# Interface variants of a nanobody designed against ClpS

A methionine at the start of a helix marked the site on ClpS, the adapter protein of the ATP-dependent Clp protease, where the nanobody's CDR1 and CDR3 both met the target. All structures and binding effects described here came from computer modelling, not measurement. Numbering runs sequentially along each chain and follows no antibody scheme.

Target sequence: MPRNTSHEHDHGLMVEASKPEVAPPPRYQVLLLNDDYTPMDFVVTVLEQFFNLNLEQATQIMLHVHTRGRGVCGVYSREVAESKVAQVNEFSRMNQHPLLCTMEQA

Starting nanobody: QVQLQESGGGLVQAGGSLRLSCAASGYSFSRNVMAWYRQAPGKEREFVAAIAPGKVYEYADSVKGRFTISRDNAKNTVYLQMNSLKPEDTAVYYCAAADQSYHFMFDYWGQGTQVTVSS

Modelled complex:
Amino acid sequence: MPRNTSHEHDHGLMVEASKPEVAPPPRYQVLLLNDDYTPMDFVVTVLEQFFNLNLEQATQIMLHVHTRGRGVCGVYSREVAESKVAQVNEFSRMNQHPLLCTMEQA
Amino acid sequence: QVQLQESGGGLVQAGGSLRLSCAASGYSFSRNVMAWYRQAPGKEREFVAAIAPGKVYEYADSVKGRFTISRDNAKNTVYLQMNSLKPEDTAVYYCAAADQSYHFMFDYWGQGTQVTVSS
Repeated sequence: MPRNTSHEHDHGLMVEASKPEVAPPPRYQVLLLNDDYTPMDFVVTVLEQFFNLNLEQATQIMLHVHTRGRGVCGVYSREVAESKVAQVNEFSRMNQHPLLCTMEQA
Repeated sequence: QVQLQESGGGLVQAGGSLRLSCAASGYSFSRNVMAWYRQAPGKEREFVAAIAPGKVYEYADSVKGRFTISRDNAKNTVYLQMNSLKPEDTAVYYCAAADQSYHFMFDYWGQGTQVTVSS
């Protein structure tokens, strides 16, 4: 039985993390958690680089994480969310920052 | 050295309005996060509102729709317009700013201004 990649039937739409169009498999939210040491410019960089956000969108999520303790960066399939979490955490540690990325079912 | 000075507090009747100001010296607002916090007697300091570059704002749920944060970069001043005030808004209001190194921790705090809302 083939592993169906029927997602190629999207109508040229970008993947919209917050707006499912069909009753898909379970989705996962990817989150950043606040801490006292990670610079805000680094958080904005992470959001732009790994979540394809523009500066205004990244700044909004950064501010939300800082003031509310955590913030959703995007919504993805399980495999993509796991990859994002791993990439962000690895990148953060390589840059000597304690920024923590995690995921939970949406 | 960064110094923050709040003003505009006072006594006001419920339903009234106040505008708080926070003037900064030794600090440039245009690239940094500024915030308002408040502390009522016997309670922990709580977040009220924040402003970041690029017209980015965040509000506590308890004040959303009633309070508006803004800034004037030419005057290095951040404002908190407080409308439809309630007795539970009574607190000392503090202005806060991050270190110029852009860390998330608010390293600079004003001395606070008292807001008292009478019923």

That methionine, ClpS Met40, touched binder Val33 and Phe104, beside a target loop spanning Asn34 to Pro39. The binder's CDR2 lay along the ClpS helix bearing Gln60, Leu63, His64 and Arg68. Every mutation below was made in the binder.

## Gln100 to Val and Met105 to Asn

In the starting CDR3, Gln100 had no consistent partner and Met105 rested on ClpS Asp36. The variant was predicted to bind better and became the current lead. Val100 packed against target Met40 and formed backbone hydrogen bonds with Met40 and Asp41, while Asn105 only grazed the target. Valine may have steadied this backbone pairing, although neither mutation was tested alone.

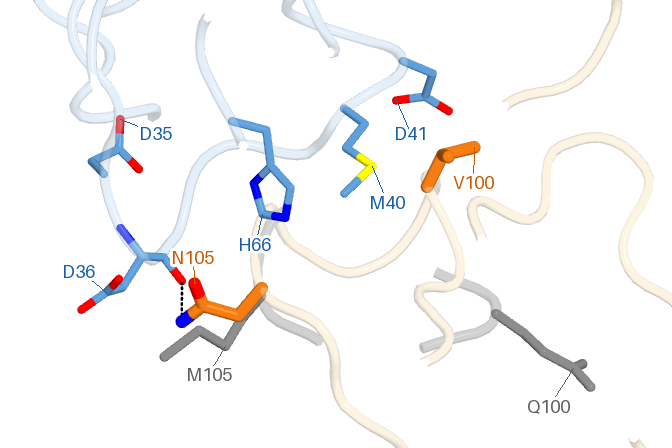
Gln100 to Val and Met105 to Asn near ClpS Asp36, Met40 and Asp41, with the old binder overlaid on the new pose (old side chains gray, new orange, target residues blue). Dashes in these pictures mark polar contacts in a single prediction; the discussion ignores those that don't recur across predictions.

## Glu58 to Ser and Phe106 to Ile

Glu58 in CDR2 contacted ClpS Leu63, hydrogen-bonded to Gln60 and His64, and formed a salt bridge with Arg68. Phe106 in CDR3 lay against target His66. Replacing both was predicted to weaken binding greatly, and the lead was kept. No reliable pose emerged, so the loss of charge pairing and aromatic packing remained only a possible explanation.

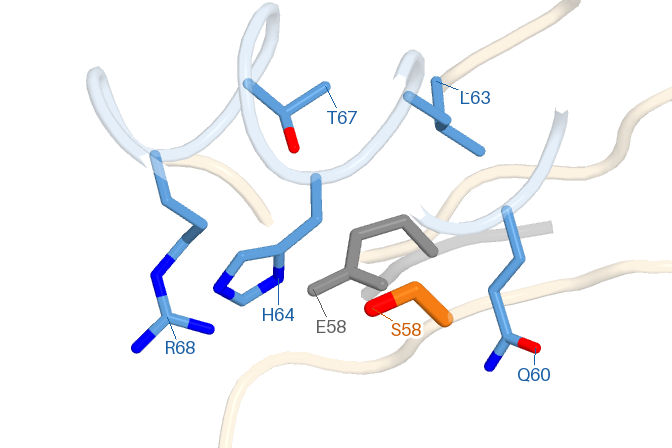
Glu58 to Ser beside ClpS Gln60, His64 and Arg68.

## Tyr57 to Thr

Tyr57 in CDR2 engaged ClpS Gln60 through a backbone hydrogen bond. With threonine, the nanobody was predicted to bind better, and the mutation was carried forward. The bond persisted while packing shifted elsewhere: binder Val33 gained target Leu63 and binder Val56 gained target Glu56, though other contacts lapsed. A small, beta-branched residue perhaps let CDR2 settle better against the helix.

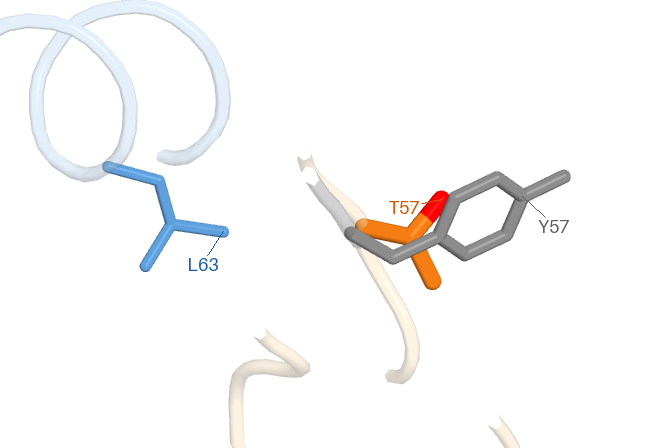
Tyr57 to Thr, shown with ClpS Leu63.

## His103 to Arg and Phe104 to Trp

Within CDR3, His103 touched ClpS Asp36 and Tyr37, and Phe104 sat among target Asn34, Met40, Val43, Met62 and His66. These mutations were predicted to strengthen binding, and both entered the current lead.

Trp104 kept the phenylalanine's packing partners, added target Asp35, Asp36, Thr38, Val65 and Leu99, hydrogen-bonded to His66 and paired its backbone with that of Thr38. Arg103 retained only target Tyr37. The larger indole probably filled this partly polar pocket more completely, but its effect was not separated from the arginine's.

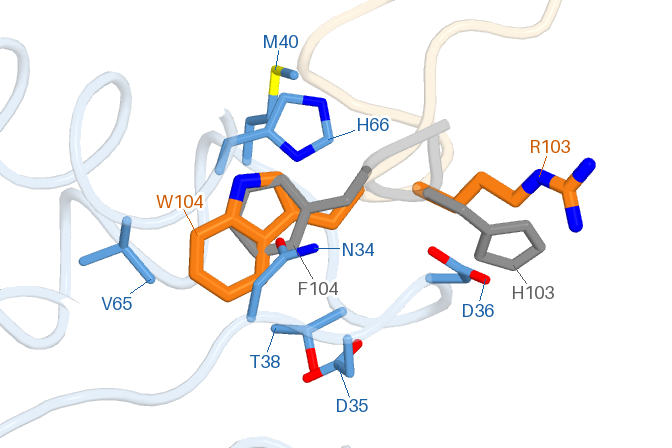
His103 to Arg and Phe104 to Trp among ClpS Asp36, Thr38, Met40 and His66.

## Trp104 to Lys and Asn105 to Lys

Trp104 occupied that pocket, and Asn105 now leaned on ClpS Asp36. The double lysine variant was predicted to bind worse and was dropped. Lys104 hydrogen-bonded to target Asn34 and touched Thr38, Met40 and His66, but missed Val43, Met62, Val65 and Leu99. Lys105 made little contact. Positive charge near the acidic loop apparently could not replace a broad ring.

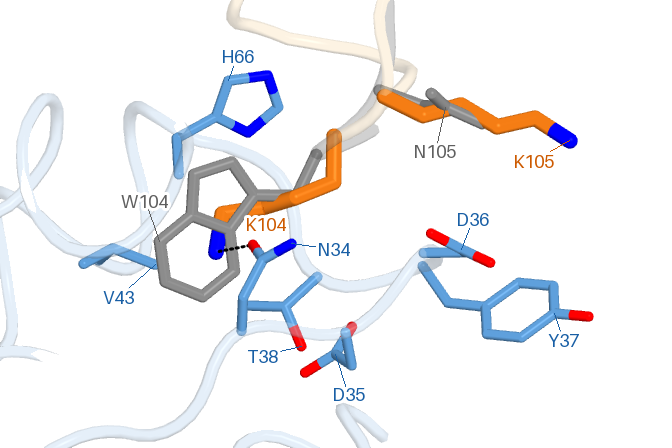
Trp104 to Lys and Asn105 to Lys near ClpS Asn34, Asp36 and His66.

## Glu58 to Thr and Trp104 to Lys

Glu58 held its polar network on the ClpS helix, and Trp104 filled the pocket. Predicted binding weakened with this pair, leaving the lead unchanged. Thr58 kept only its packing against target Leu63, and Lys104 merely brushed target Asp36 and Tyr37. Both the missing carboxylate and the vacated pocket could have contributed.

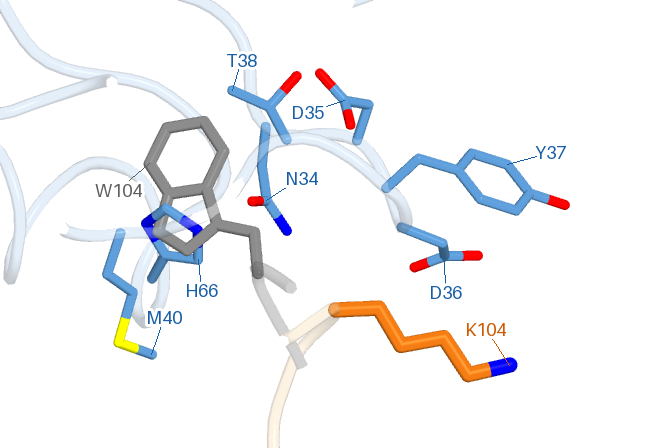
Trp104 to Lys with ClpS Asp36, Tyr37, Met40 and His66.

## Val100 to Tyr and Arg103 to Trp

Val100 paired with the backbone of ClpS Met40 and Asp41, while Arg103 lay on target Tyr37. This variant was predicted to bind far worse and was set aside. Tyr100 reached target Met62 but lost the Met40 hydrogen bond, and Trp103 found no lasting partner. Binder Trp104 also lost target Asn34 and Asp35, suggesting that the added bulk displaced CDR3.

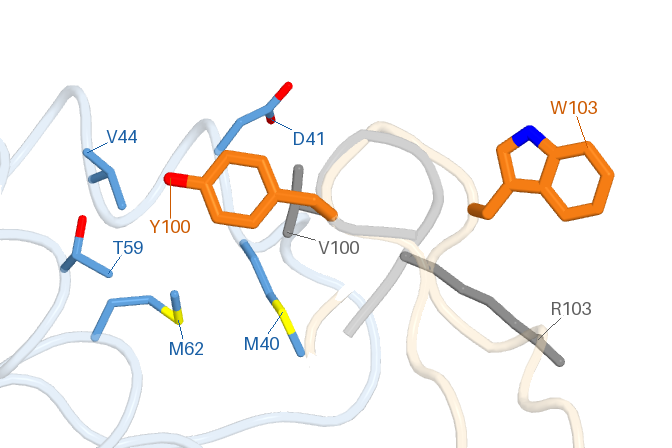
Val100 to Tyr and Arg103 to Trp near ClpS Met40, Asp41 and Met62, with the old binder overlaid on the new pose.

## Trp104 to Ile and Asn105 to Ala

Smaller aliphatic residues replaced the pocket-bound Trp104 and its neighbour Asn105, which touched ClpS Asp36. The change was predicted to weaken binding and was not retained. Both new residues only skimmed the target, and binder Lys64 came near the like-charged target Arg68. Isoleucine's hydrophobicity seemed insufficient without the indole's size and shape.

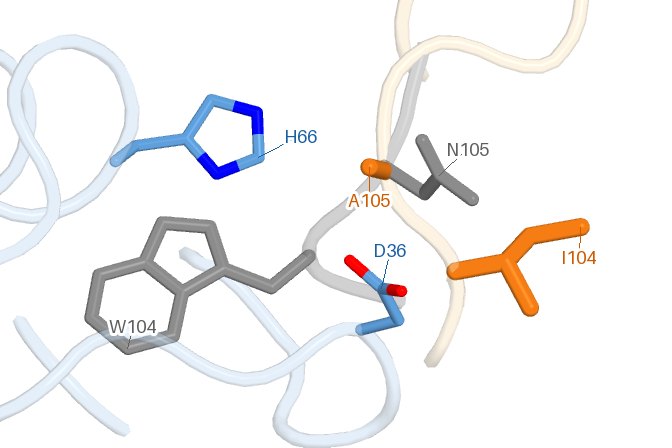
Trp104 to Ile and Asn105 to Ala near ClpS Asp36 and His66, with the old binder overlaid on the new pose.

## Ala52 to Asp and Arg103 to Phe

Ala52 in CDR2 scarcely reached ClpS Thr59 and Leu63, and Arg103 contacted target Tyr37. Much weaker binding was predicted, so the lead stood. Asp52 packed against target Thr59, and Phe103 preserved the Tyr37 contact. The contacts did not explain the decline, though burying a carboxylate near target Leu63 may have been costly.

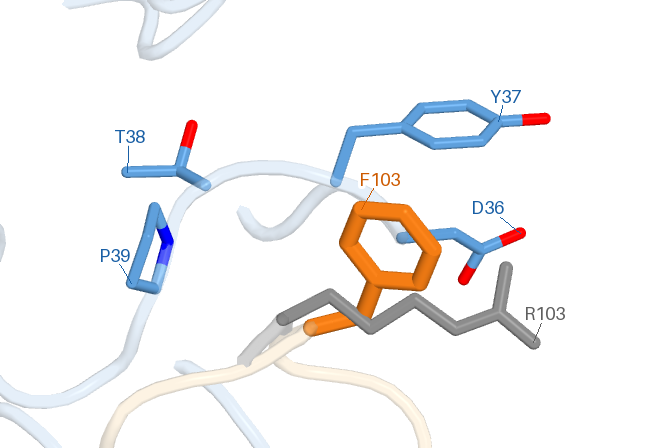
Arg103 to Phe beside ClpS Asp36, Tyr37, Thr38 and Pro39.

## Trp104 to Glu

Trp104 spanned the pocket from ClpS Asp35 to Met62. Glutamate there was predicted to weaken binding and was not adopted. It made only glancing contact with target Asp36. This single mutation supported a role for the indole, since a short acid would probably both lose packing and be repelled by the target's aspartates.

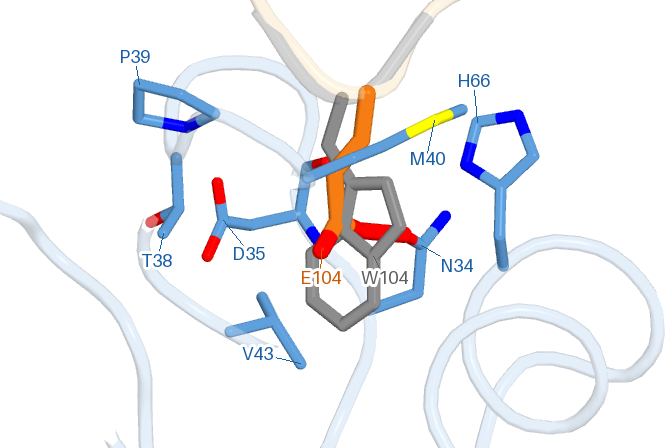
Trp104 to Glu with ClpS Asp35, Met40, Val43 and His66.

## Tyr102 to Gly and Trp104 to Leu

Tyr102 in CDR3 lightly touched ClpS Tyr37 and Pro39, near the pocket holding Trp104. The variant was predicted to bind much worse than the current lead, which stayed. Gly102 made little contact, and Leu104 packed only against target Met40 and His66, with a backbone hydrogen bond to the latter. An underfilled pocket and a more flexible loop were plausible causes.

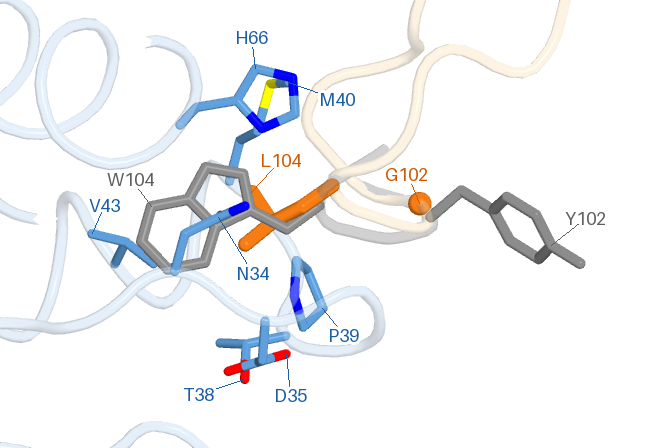
Tyr102 to Gly and Trp104 to Leu near ClpS Pro39, Met40 and His66.

## Thr57 to Trp

Thr57 contacted ClpS Gln60 through its backbone alone. Tryptophan was predicted to weaken binding sharply, so threonine remained. The hydrogen bond survived, but target Leu63 exchanged binder Val33 for Ala50, and binder Lys64 approached target Arg68. With threonine also ahead of tyrosine, bulky rings here appeared to disturb the seating of CDR2 indirectly.

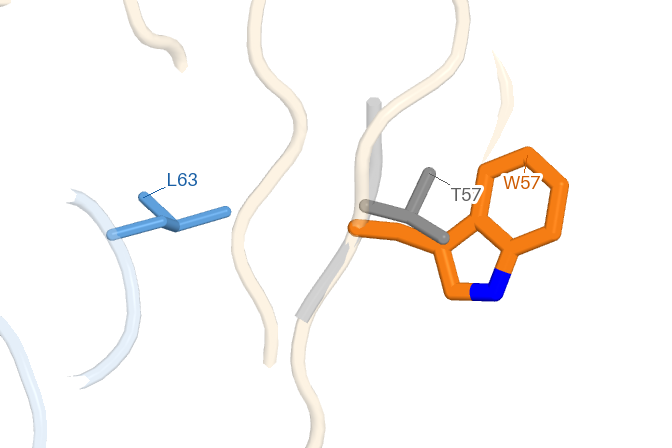
Thr57 to Trp, shown with ClpS Leu63.

## Val100 to Ile and Asn105 to Arg

Val100 lay against ClpS Met40 and bonded to the Met40 and Asp41 backbone, while Asn105 touched target Asp36. Predicted binding was essentially unchanged, and the lead was retained. Ile100 and Arg105 reproduced those contacts, with no new salt bridge. Isoleucine shares valine's beta branching, which may explain why it was tolerated.

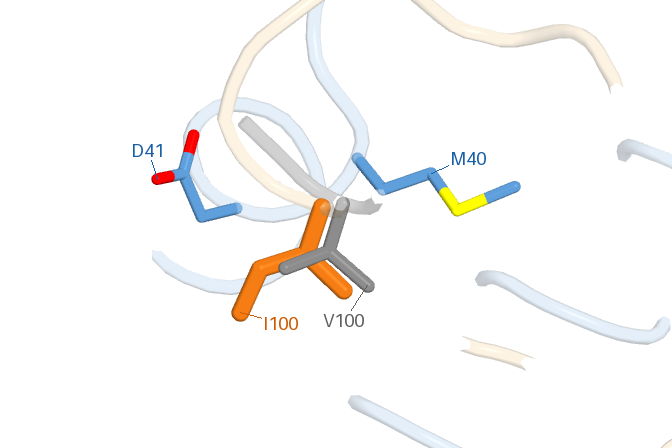
Val100 to Ile beside ClpS Met40 and Asp41.

## Val33 to Tyr and Val56 to Trp

Val33 in CDR1 bridged ClpS Met40 and Leu63, and Val56 in CDR2 nestled against target Glu56, Thr59, Gln60 and Leu63. Enlarging both gave a variant predicted to bind far worse, and it was discarded. The complex could not be modelled with confidence. One or both rings may have been too large for these close-fitting positions.

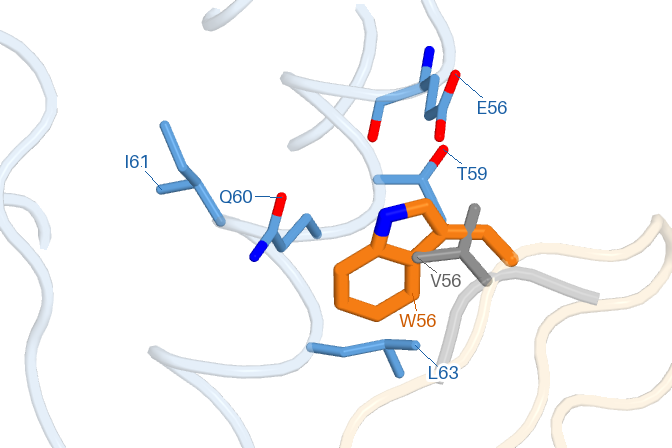
Val56 to Trp with ClpS Glu56, Thr59, Gln60 and Leu63.

## Trp104 to Tyr

Trp104 combined extensive pocket packing with a hydrogen bond to ClpS His66. The tyrosine variant was predicted to bind worse, and tryptophan was kept. Tyr104 hardly engaged target Asp36 and His66. Aromaticity alone seemed insufficient, perhaps because the hydroxyl suited the pocket's hydrophobic part poorly.

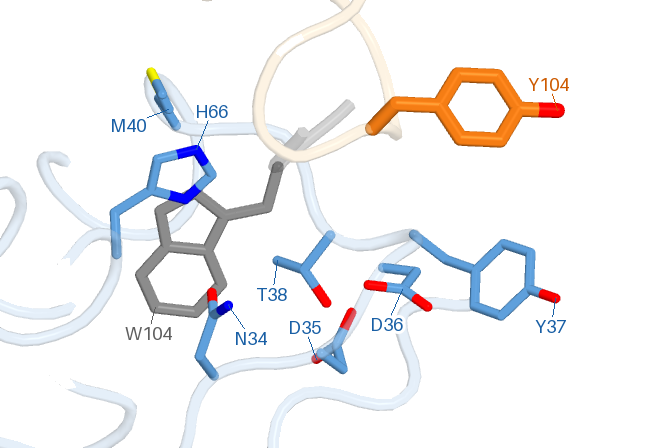
Trp104 to Tyr near ClpS Asp36, Met40 and His66.

## Glu58 to Asp and Trp104 to Glu

Glu58 linked ClpS Gln60, His64 and Arg68, while Trp104 sat in the pocket. Together the mutations were predicted to weaken binding severely, and neither was kept. Asp58 still paired with target Arg68 and hydrogen-bonded to His64 and Thr67, but binder Asp61 lost its own Arg68 salt bridge. Glu104 made only a backbone hydrogen bond with target Asp36. The shorter acid at position 58 may have compounded the loss of pocket packing.

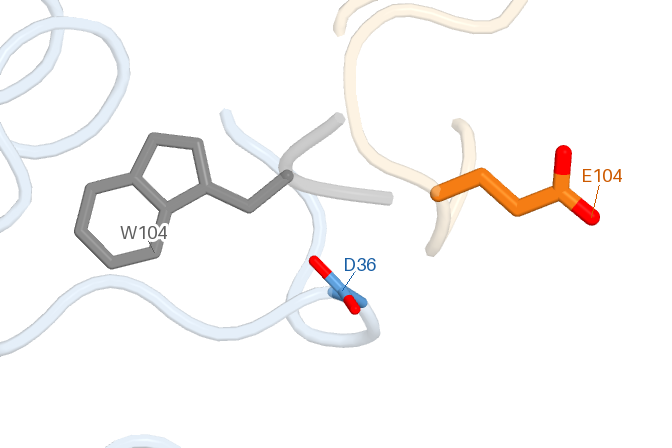
Trp104 to Glu beside ClpS Asp36, with the old binder overlaid on the new pose.

## The final design and what ClpS favored

The best design combined Tyr57 to Thr, Gln100 to Val, His103 to Arg, Phe104 to Trp and Met105 to Asn. It was predicted to bind far better than the start, and its interface was modelled with moderate confidence.

Final nanobody: QVQLQESGGGLVQAGGSLRLSCAASGYSFSRNVMAWYRQAPGKEREFVAAIAPGKVTEYADSVKGRFTISRDNAKNTVYLQMNSLKPEDTAVYYCAAADVSYRWNFDYWGQGTQVTVSS

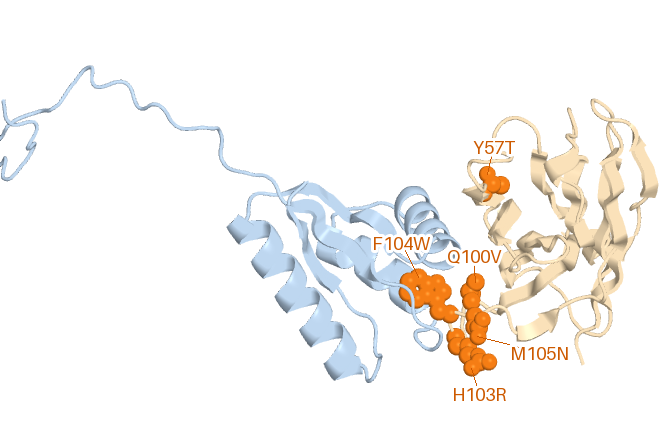
The final complex, with ClpS pale blue, the nanobody pale orange and side chains differing from the start as orange spheres.

In CDR3, the predictions favored tryptophan at binder position 104, filling the pocket between the ClpS acidic loop and Met40, Val43, Met62 and His66. Every variant that replaced it with Lys, Ile, Leu, Glu or Tyr fared worse. They also favored designs with Val or Ile at position 100, paired with the backbone of target Met40 and Asp41. Position 105 appeared to accept Asn or Arg. Arg103 lay on target Tyr37, but its own contribution was never isolated.

Along the target helix, the predictions favored compact binder residues: Val33 and Val56 against ClpS Leu63, and threonine over a large aromatic at position 57. The preferred designs also kept binder Glu58 and Asp61 paired with target Arg68. Changes to avoid, mostly inferred from paired mutations, were large rings at positions 33, 56, 100 and 103, an acid at 52, glycine at 102, and a shorter or uncharged residue at 58.